The target is a Sel1 repeat family protein from Gammaproteobacteria.

Target sequence: MRYSWLILLVLLVGCASRPSERAIINMPVSDVLPLAEEGDSNAMHALCYRYLYGEDGAQKNYETAFKWCEKSALTGQSSSLTLLAEMYYLGQYVKRDYDKAFTYYKKAAGKDHNHAQFMLFVMYNSGQSVEKDIKKAEYWIKRAARNGNPQAQKILRN

Starting nanobody, numbered sequentially along the chain: QVQLQESGGGLVQAGGSLRLSCAASGTIIATMPVGWYRQAPGKEREFVATIFPDDDTYYADSVKGRFTISRDNAKNTVYLQMNSLKPEDTAVYYCAVYSFRPYWPYYWGQGTQVTVSS

Here is the predicted structure of the unmutated complex.
Amino acid sequence: MRYSWLILLVLLVGCASRPSERAIINMPVSDVLPLAEEGDSNAMHALCYRYLYGEDGAQKNYETAFKWCEKSALTGQSSSLTLLAEMYYLGQYVKRDYDKAFTYYKKAAGKDHNHAQFMLFVMYNSGQSVEKDIKKAEYWIKRAARNGNPQAQKILRN
Amino acid sequence: QVQLQESGGGLVQAGGSLRLSCAASGTIIATMPVGWYRQAPGKEREFVATIFPDDDTYYADSVKGRFTISRDNAKNTVYLQMNSLKPEDTAVYYCAVYSFRPYWPYYWGQGTQVTVSS
Repeated sequence: MRYSWLILLVLLVGCASRPSERAIINMPVSDVLPLAEEGDSNAMHALCYRYLYGEDGAQKNYETAFKWCEKSALTGQSSSLTLLAEMYYLGQYVKRDYDKAFTYYKKAAGKDHNHAQFMLFVMYNSGQSVEKDIKKAEYWIKRAARNGNPQAQKILRN
Repeated sequence: QVQLQESGGGLVQAGGSLRLSCAASGTIIATMPVGWYRQAPGKEREFVATIFPDDDTYYADSVKGRFTISRDNAKNTVYLQMNSLKPEDTAVYYCAVYSFRPYWPYYWGQGTQVTVSS
């Protein structure tokens, strides 16, 4: 069968061409875009972030940001899961939806994303989407601080 | 554009000391949290220390009491003084400046290698 040869060729090409996350952050949008169109999850995240905040050569555009955030989040990229959750939490481009925000924050927090962990603290502490639960709120703010979240660290101090 | 340049890494024997520097341009480090992170071979990048605009600090449990983060605002530079080094501290060390929203490390330096021999 010829499928094994084609699979080998595809894997070799994919492995040889991926730039680092840091390299992508320093690229202009014109260089990031082809990488994102080829399915690089960090490039898709970079476009999501840049269009969401109007940074690094992109003008703010919530619709474009949402499209790239969705694509990147489908790969499990934790920063894009977090930004997608934030768009639902704030109602940016989409209607505010705390249940969807919680779902995406929980996925990202499970991958140790420290802002998503901090947002689980916020949501449990105030009862957004979930019943208020101080024990779970304490669990998540401690994890956020251990993972470097500055808002959690200021609250907990050490 | 924000640029961060780490320096000061090297090879040191266990029990020794090193001082890392992170020089920043394109941002004013006095106005935002700045952090150090490290990545050992085959492991995920992990938090080490934060310094805040008001000079408050926060340390990972594994380094508390041995490492000190500090800042020189006139030089736009953050430091990590590492004392009582252990082989487990071997890693590439990165400084990071946080994004405004959401608050996580976004701008990273190239890293500087620290190797602690037993």

The structures here are computed, so every effect on binding is a prediction rather than a measurement.

## Design 1: CDR2 aspartates and position 102

Changing the binder by Asp54Ser/Asp56Glu/Pro102Leu decreases predicted affinity sharply. Originally, binder Asp54 forms a salt bridge with target Lys154, and binder Asp56 with both Lys154 and Arg157. Ser54 makes no lasting contact, and Glu56, although still acidic, only rests against Arg157. In CDR3, residue 102 trades target His115 for Tyr49. The lost charge pairing is the likeliest cause, though no change is isolated.

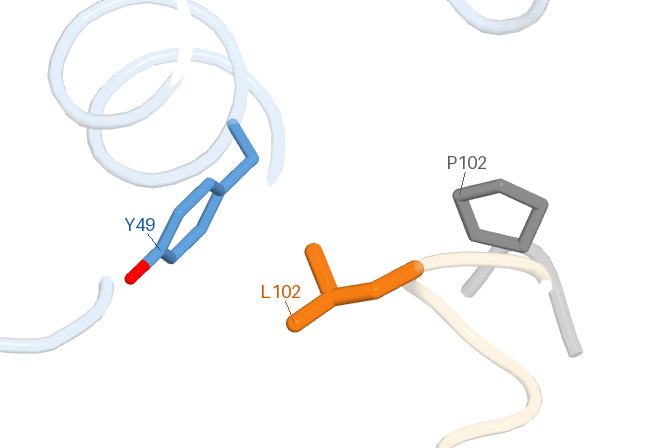
Pro102Leu near target Tyr49, with the old binder overlaid on the new pose, the old side chain gray, the new one orange and the target blue. Each close-up shows one of several predicted models, with close polar atoms joined by dashes; the discussion ignores those that don't recur across predictions.

## Design 2: CDR2 aromatics

Phe52Trp/Tyr58Gln/Tyr59Pro ranks far worse than the starting nanobody, still the current lead. There, binder Phe52 and Tyr58 cover a helical patch that includes target Pro150, Gln153 and Lys154, while the Tyr59 backbone hydrogen-bonds to target Asn158. The variant cannot be placed reliably, so explanations are tentative: tryptophan may be too bulky, glutamine gives up an aromatic face, and proline may distort the backbone.

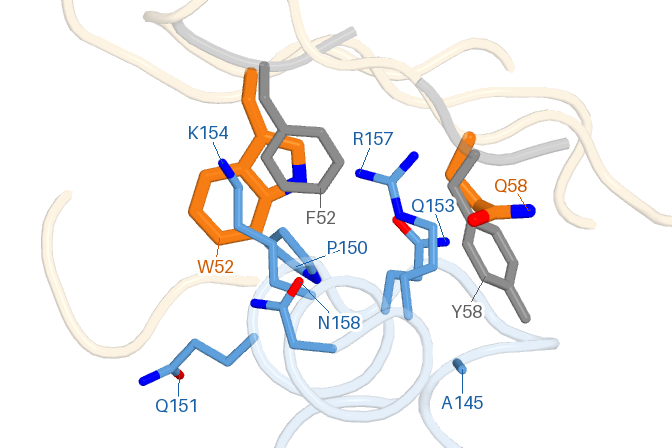
Phe52Trp/Tyr58Gln with target Ala145, Pro150, Gln151, Gln153, Lys154, Arg157 and Asn158.

## Design 3: positions 56, 59 and 101

With Asp56Leu/Tyr59Phe/Arg101Leu, the modelled interaction gets much weaker. No dependable binding geometry emerges. Leucine cannot reproduce the salt bridges from binder Asp56 to target Lys154 and Arg157, and the arginine lying against target Tyr53 is gone too. Tyr59Phe seems the mildest change, since that residue binds through its backbone.

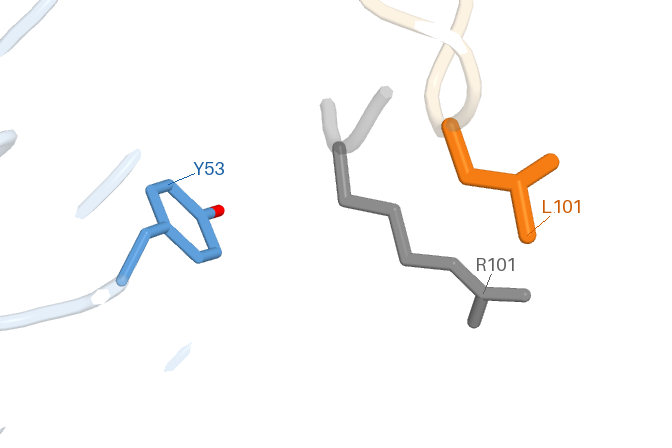
Arg101Leu beside target Tyr53, with the variant overlaid on the earlier pose.

## Design 4: positions 56, 99 and 101

Asp56Ser/Ser99Thr/Arg101Ile is a predicted loss. Binder Ser56 offers a hydrogen bond to target Lys154 in place of the salt bridges. Thr99 sits against target Tyr49 as serine did, but Ile101 only grazes target Tyr53. Both the missing charge and the shorter reach at 101 plausibly contribute.

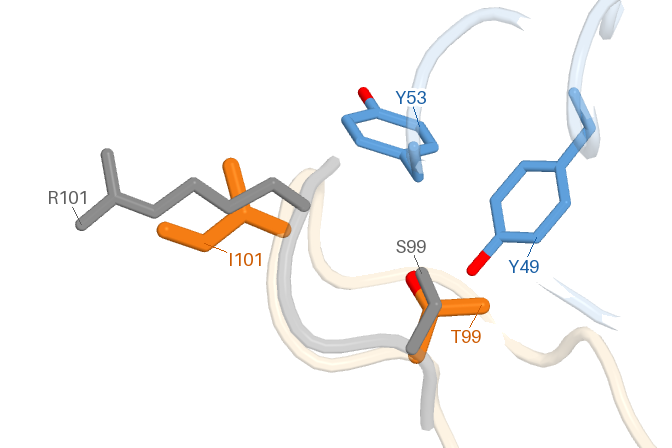
Ser99Thr/Arg101Ile with target Tyr49 and Tyr53.

## Design 5: position 101 alone

Arg101Trp is inferior by the score. The tryptophan lies against target Gln151 instead of Tyr53, and framework Lys64 loses its hydrogen bond to the backbone of target Asn158. This single change suggests that bulk cannot stand in for arginine's flexible, charged side chain.

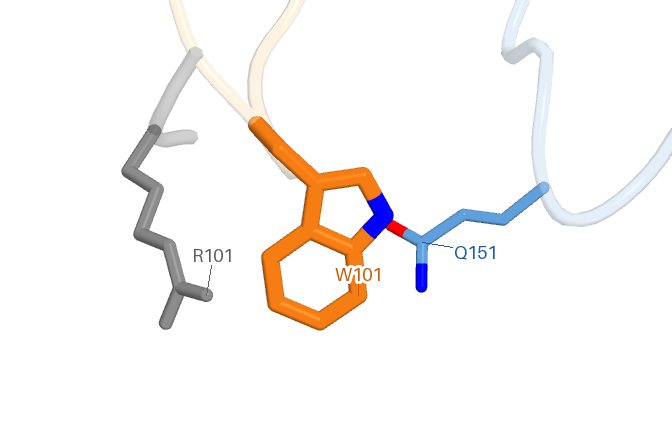
Arg101Trp near target Gln151, with the old binder overlaid on the new pose.

## Design 6: positions 101, 106 and 107

Predicted affinity decreases with Arg101Phe/Tyr106Ser/Tyr107Lys. Binder Lys107 gains salt bridges to the target's Glu55 and Asp56, but Phe101 finds no stable partner and Ser106 hardly reaches target Tyr49. Binder Tyr58, Tyr59 and Lys64 also lose contacts with target Asn158. The new charge pairing apparently cannot cover those costs.

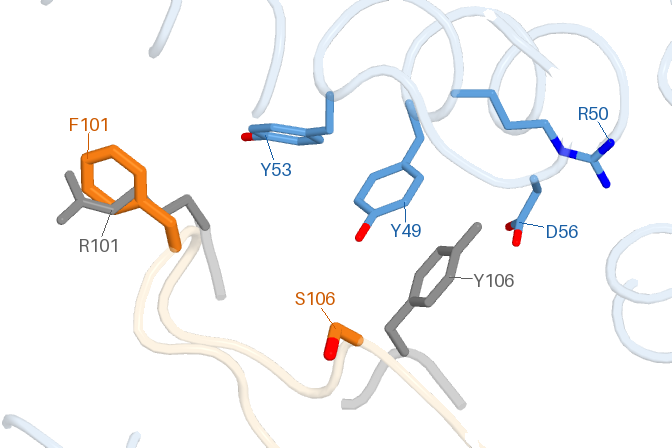
Arg101Phe/Tyr106Ser with target Tyr49, Arg50, Tyr53 and Asp56.

## Design 7: exchanging rings

Phe52Trp/Tyr106Phe/Tyr107His brings a large predicted loss, leaving the starting nanobody as the current lead. The binder's placement is too uncertain to read new contacts. Phe52Trp is shared with the similarly uncertain design 2, which hints that a larger ring fits poorly against target Pro150, Gln153 and Lys154, although neither design tests it alone.

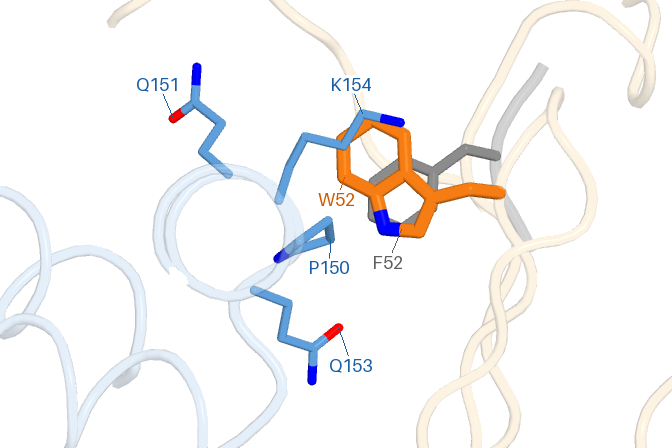
Phe52Trp with target Pro150, Gln151, Gln153 and Lys154.

## Design 8: position 102 alone

Pro102Phe increases predicted affinity and becomes the current lead. Where proline touched only target His115, phenylalanine settles against Tyr49, Tyr53 and Leu83, and its backbone hydrogen-bonds to His115. The gain probably comes from matching a ring to this aromatic and aliphatic surface, perhaps helped by the backbone NH that proline lacks.

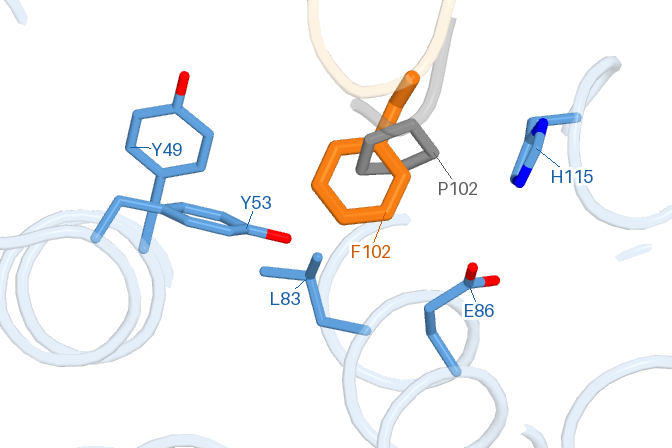
Pro102Phe with target Tyr49, Tyr53, Leu83, Glu86 and His115.

## Design 9: position 98 alone

Adding Tyr98Ile to the current lead makes the modelled interaction weaker. This CDR3 tyrosine leans on target Pro150 and hydrogen-bonds to the backbone of Gly148. Isoleucine keeps the nonpolar contact but has no hydroxyl, so the missing bond is a plausible cost in this setting.

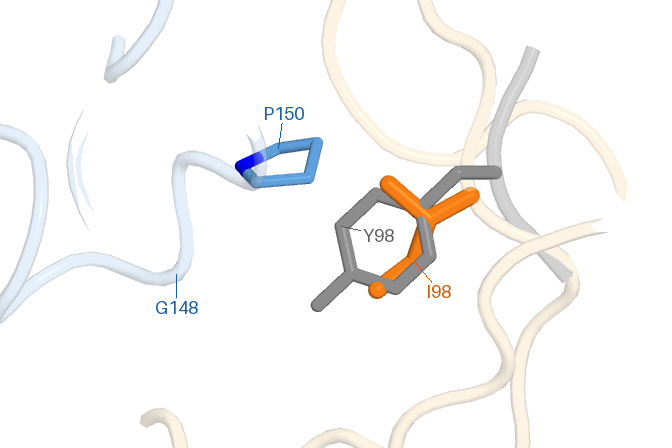
Tyr98Ile beside target Gly148 and Pro150.

## Design 10: positions 33, 100 and 105

Pro33Val/Phe100Gly/Pro105Leu ranks better, and all three changes are carried forward. Their own contacts do not explain why: CDR1 residue 33 still meets target Pro150, residue 100 still has no regular partner, and residue 105 still just brushes target Asn114.

Elsewhere, binder Gln1 and Tyr37 gain hydrogen bonds to the backbones of target Ile25 and Asn147, respectively. Binder Phe47 and Phe52 leave target Gln153, and Lys64 loses its bond to target Asn158. Removing prolines and adding glycine may let the loops settle differently.

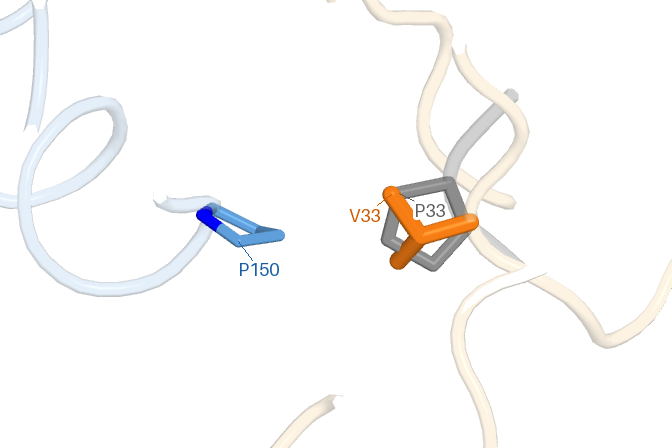
Pro33Val beside target Pro150.

## Design 11: CDR1 and position 98

Ile29Leu/Met32Arg/Tyr98Ile is inferior to the current lead by the score. Neither CDR1 position engages the target consistently, before or after. Ile98 again keeps target Pro150 but gives up the bond to Gly148. The recent contacts of binder Gln1 and Tyr37 disappear, while those of Phe47 and Lys64 return. Given design 9, Tyr98Ile is a reasonable suspect.

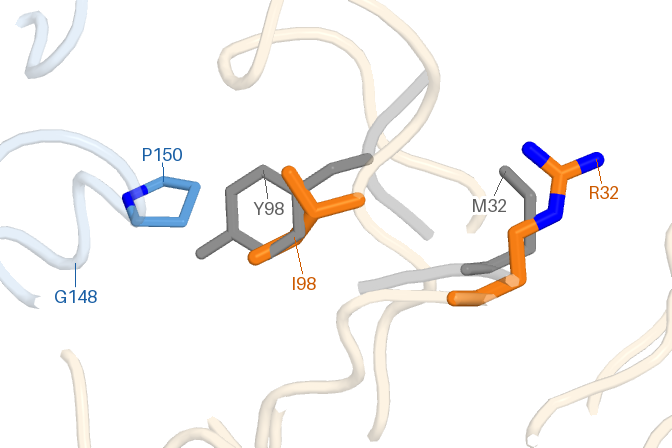
Met32Arg/Tyr98Ile with target Gly148 and Pro150.

## Design 12: position 99 alone

Ser99Tyr decreases predicted affinity. In the current lead, binder Ser99 hydrogen-bonds to target Tyr49, whereas tyrosine simply lies against it. The framework contacts shift as in design 11. A small polar residue seems to suit this spot better than a large ring.

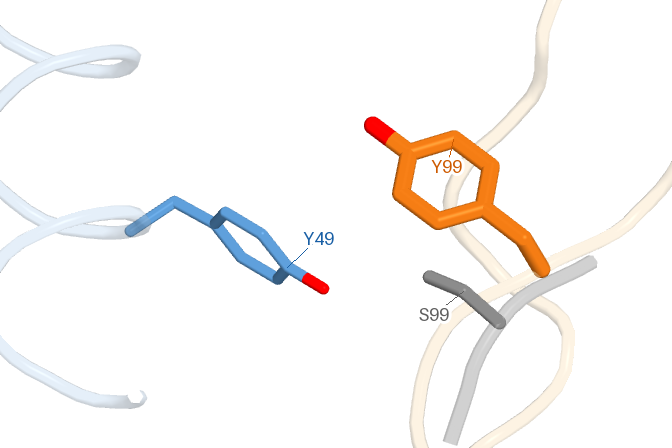
Ser99Tyr beside target Tyr49.

## Design 13: positions 30, 98 and 104

With Ala30Ser/Tyr98Ile/Trp104Met, the modelled interaction gets stronger, and this becomes the current lead. Binder Met104 keeps tryptophan's contacts with target Ser79, Thr82, Leu83, His113 and His115, but releases His45 and Tyr49. Residue 30 remains without a stable partner, and Ile98 loses the bond to target Gly148 and only skims Pro150. Binder Gln1 moves to target Asn26, Tyr37 loses its bond, and Phe47 and Lys64 regain target Gln153 and Asn158.

These contacts give no clear reason for the gain. Flexible methionine may let CDR3 seat better, but it is not isolated. Tyr98Ile, unfavorable alone, may be either tolerated here or outweighed.

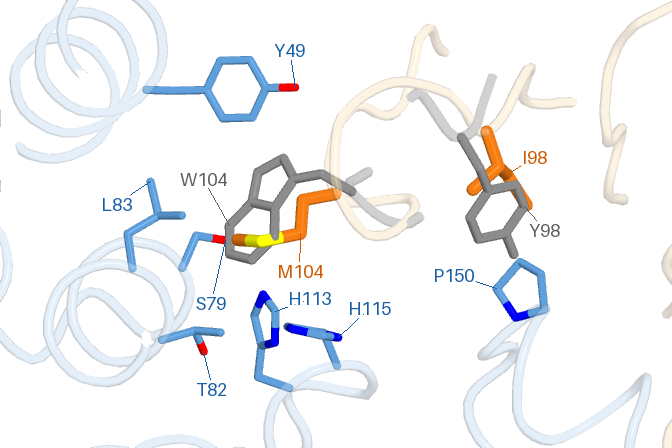
Tyr98Ile/Trp104Met with target Tyr49, Ser79, Thr82, Leu83, His113, His115 and Pro150.

## Design 14: positions 105 to 107

Leu105Glu/Tyr106Gln/Tyr107Val ranks far worse. In the current lead, binder Leu105 lies against target Ile25 and Tyr49, Tyr106 hydrogen-bonds to target Asn114, and Tyr107 also covers Ile25. Gln106 and Val107 hold no lasting contacts. Glu105 stays on Tyr49 and hydrogen-bonds to it, but brings a negative charge near target Glu55. Repulsion and lost hydrophobic contact probably act together.

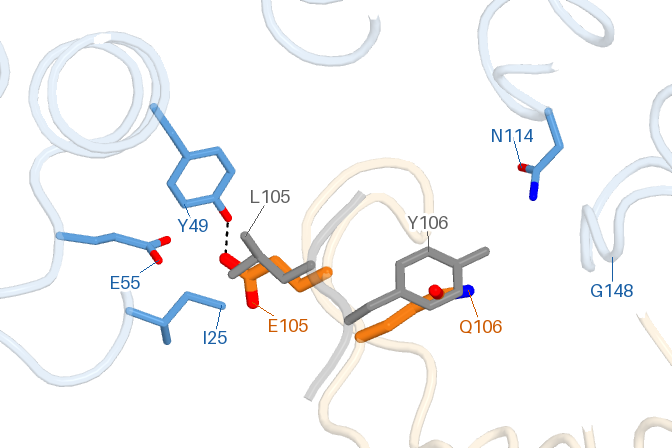
Leu105Glu/Tyr106Gln with target Ile25, Tyr49, Glu55, Asn114 and Gly148.

## Design 15: positions 33, 52 and 105

Val33Asn/Phe52Tyr/Leu105Val gives a predicted loss. Binder Tyr52 gains hydrogen bonds to target Gln153 and Arg157 but leaves Lys154, while binder Thr50 and Lys64 lose their bonds to target Gln153 and Asn158. Polar Asn33 scarcely meets target Pro150, and the shorter Val105 no longer reaches target Ile25. The added hydrogen bonds seem insufficient to offset what is lost.

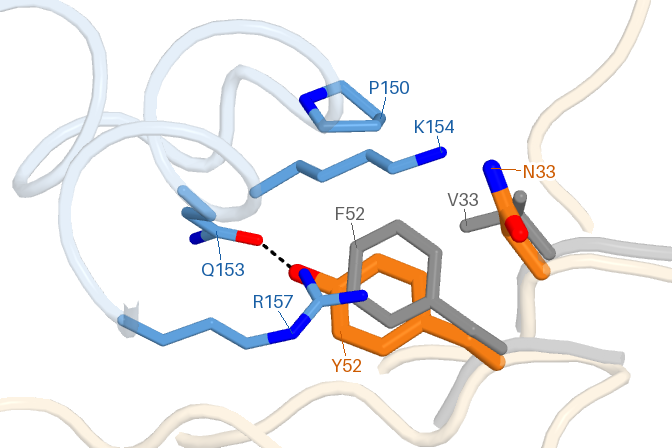
Val33Asn/Phe52Tyr with target Pro150, Gln153, Lys154 and Arg157.

## What the predictions favor

Design 13 is the best overall, carrying Ala30Ser/Pro33Val/Tyr98Ile/Phe100Gly/Pro102Phe/Trp104Met/Pro105Leu. It ranks far better than the start, and its interface is modelled with confidence.

Final sequence: QVQLQESGGGLVQAGGSLRLSCAASGTIISTMVVGWYRQAPGKEREFVATIFPDDDTYYADSVKGRFTISRDNAKNTVYLQMNSLKPEDTAVYYCAVISGRFYMLYYWGQGTQVTVSS

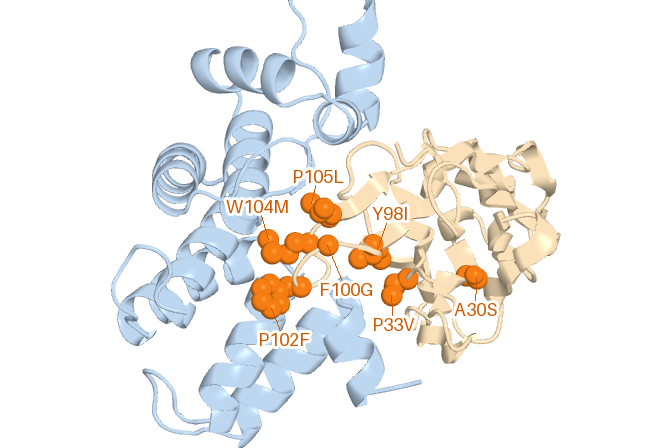
The final complex, with the target pale blue, the binder pale orange and side chains that differ from the start as orange spheres.

At the target's C-terminal end, the predictions favor binder aspartates at 54 and 56, paired with target Lys154 and Arg157. Around them, binder Val33 and Phe52 provide nonpolar cover for target Pro150, while Phe47, Tyr58 and the hydrogen-bonding Thr50 engage target Gln153.

In CDR3, they favor a small polar residue at 99 and arginine at 101, which in the final model lies along target Tyr49 and Tyr53 and pairs with Glu55. Phenylalanine at 102 is the only change predicted to help on its own, and it ends up against target Glu86 and His115. Methionine at 104 fits the patch around target Leu83, leucine at 105 and tyrosine at 107 cover target Ile25, and tyrosine at 106 bonds to target Asn114.

The predictions argue against replacing the CDR2 aspartates or Arg101, or placing a large ring at 99. With less certainty, because these changes come in combinations, they also disfavor a larger ring at 52, an acid at 105 near target Glu55, and new polar contacts gained at the expense of existing packing.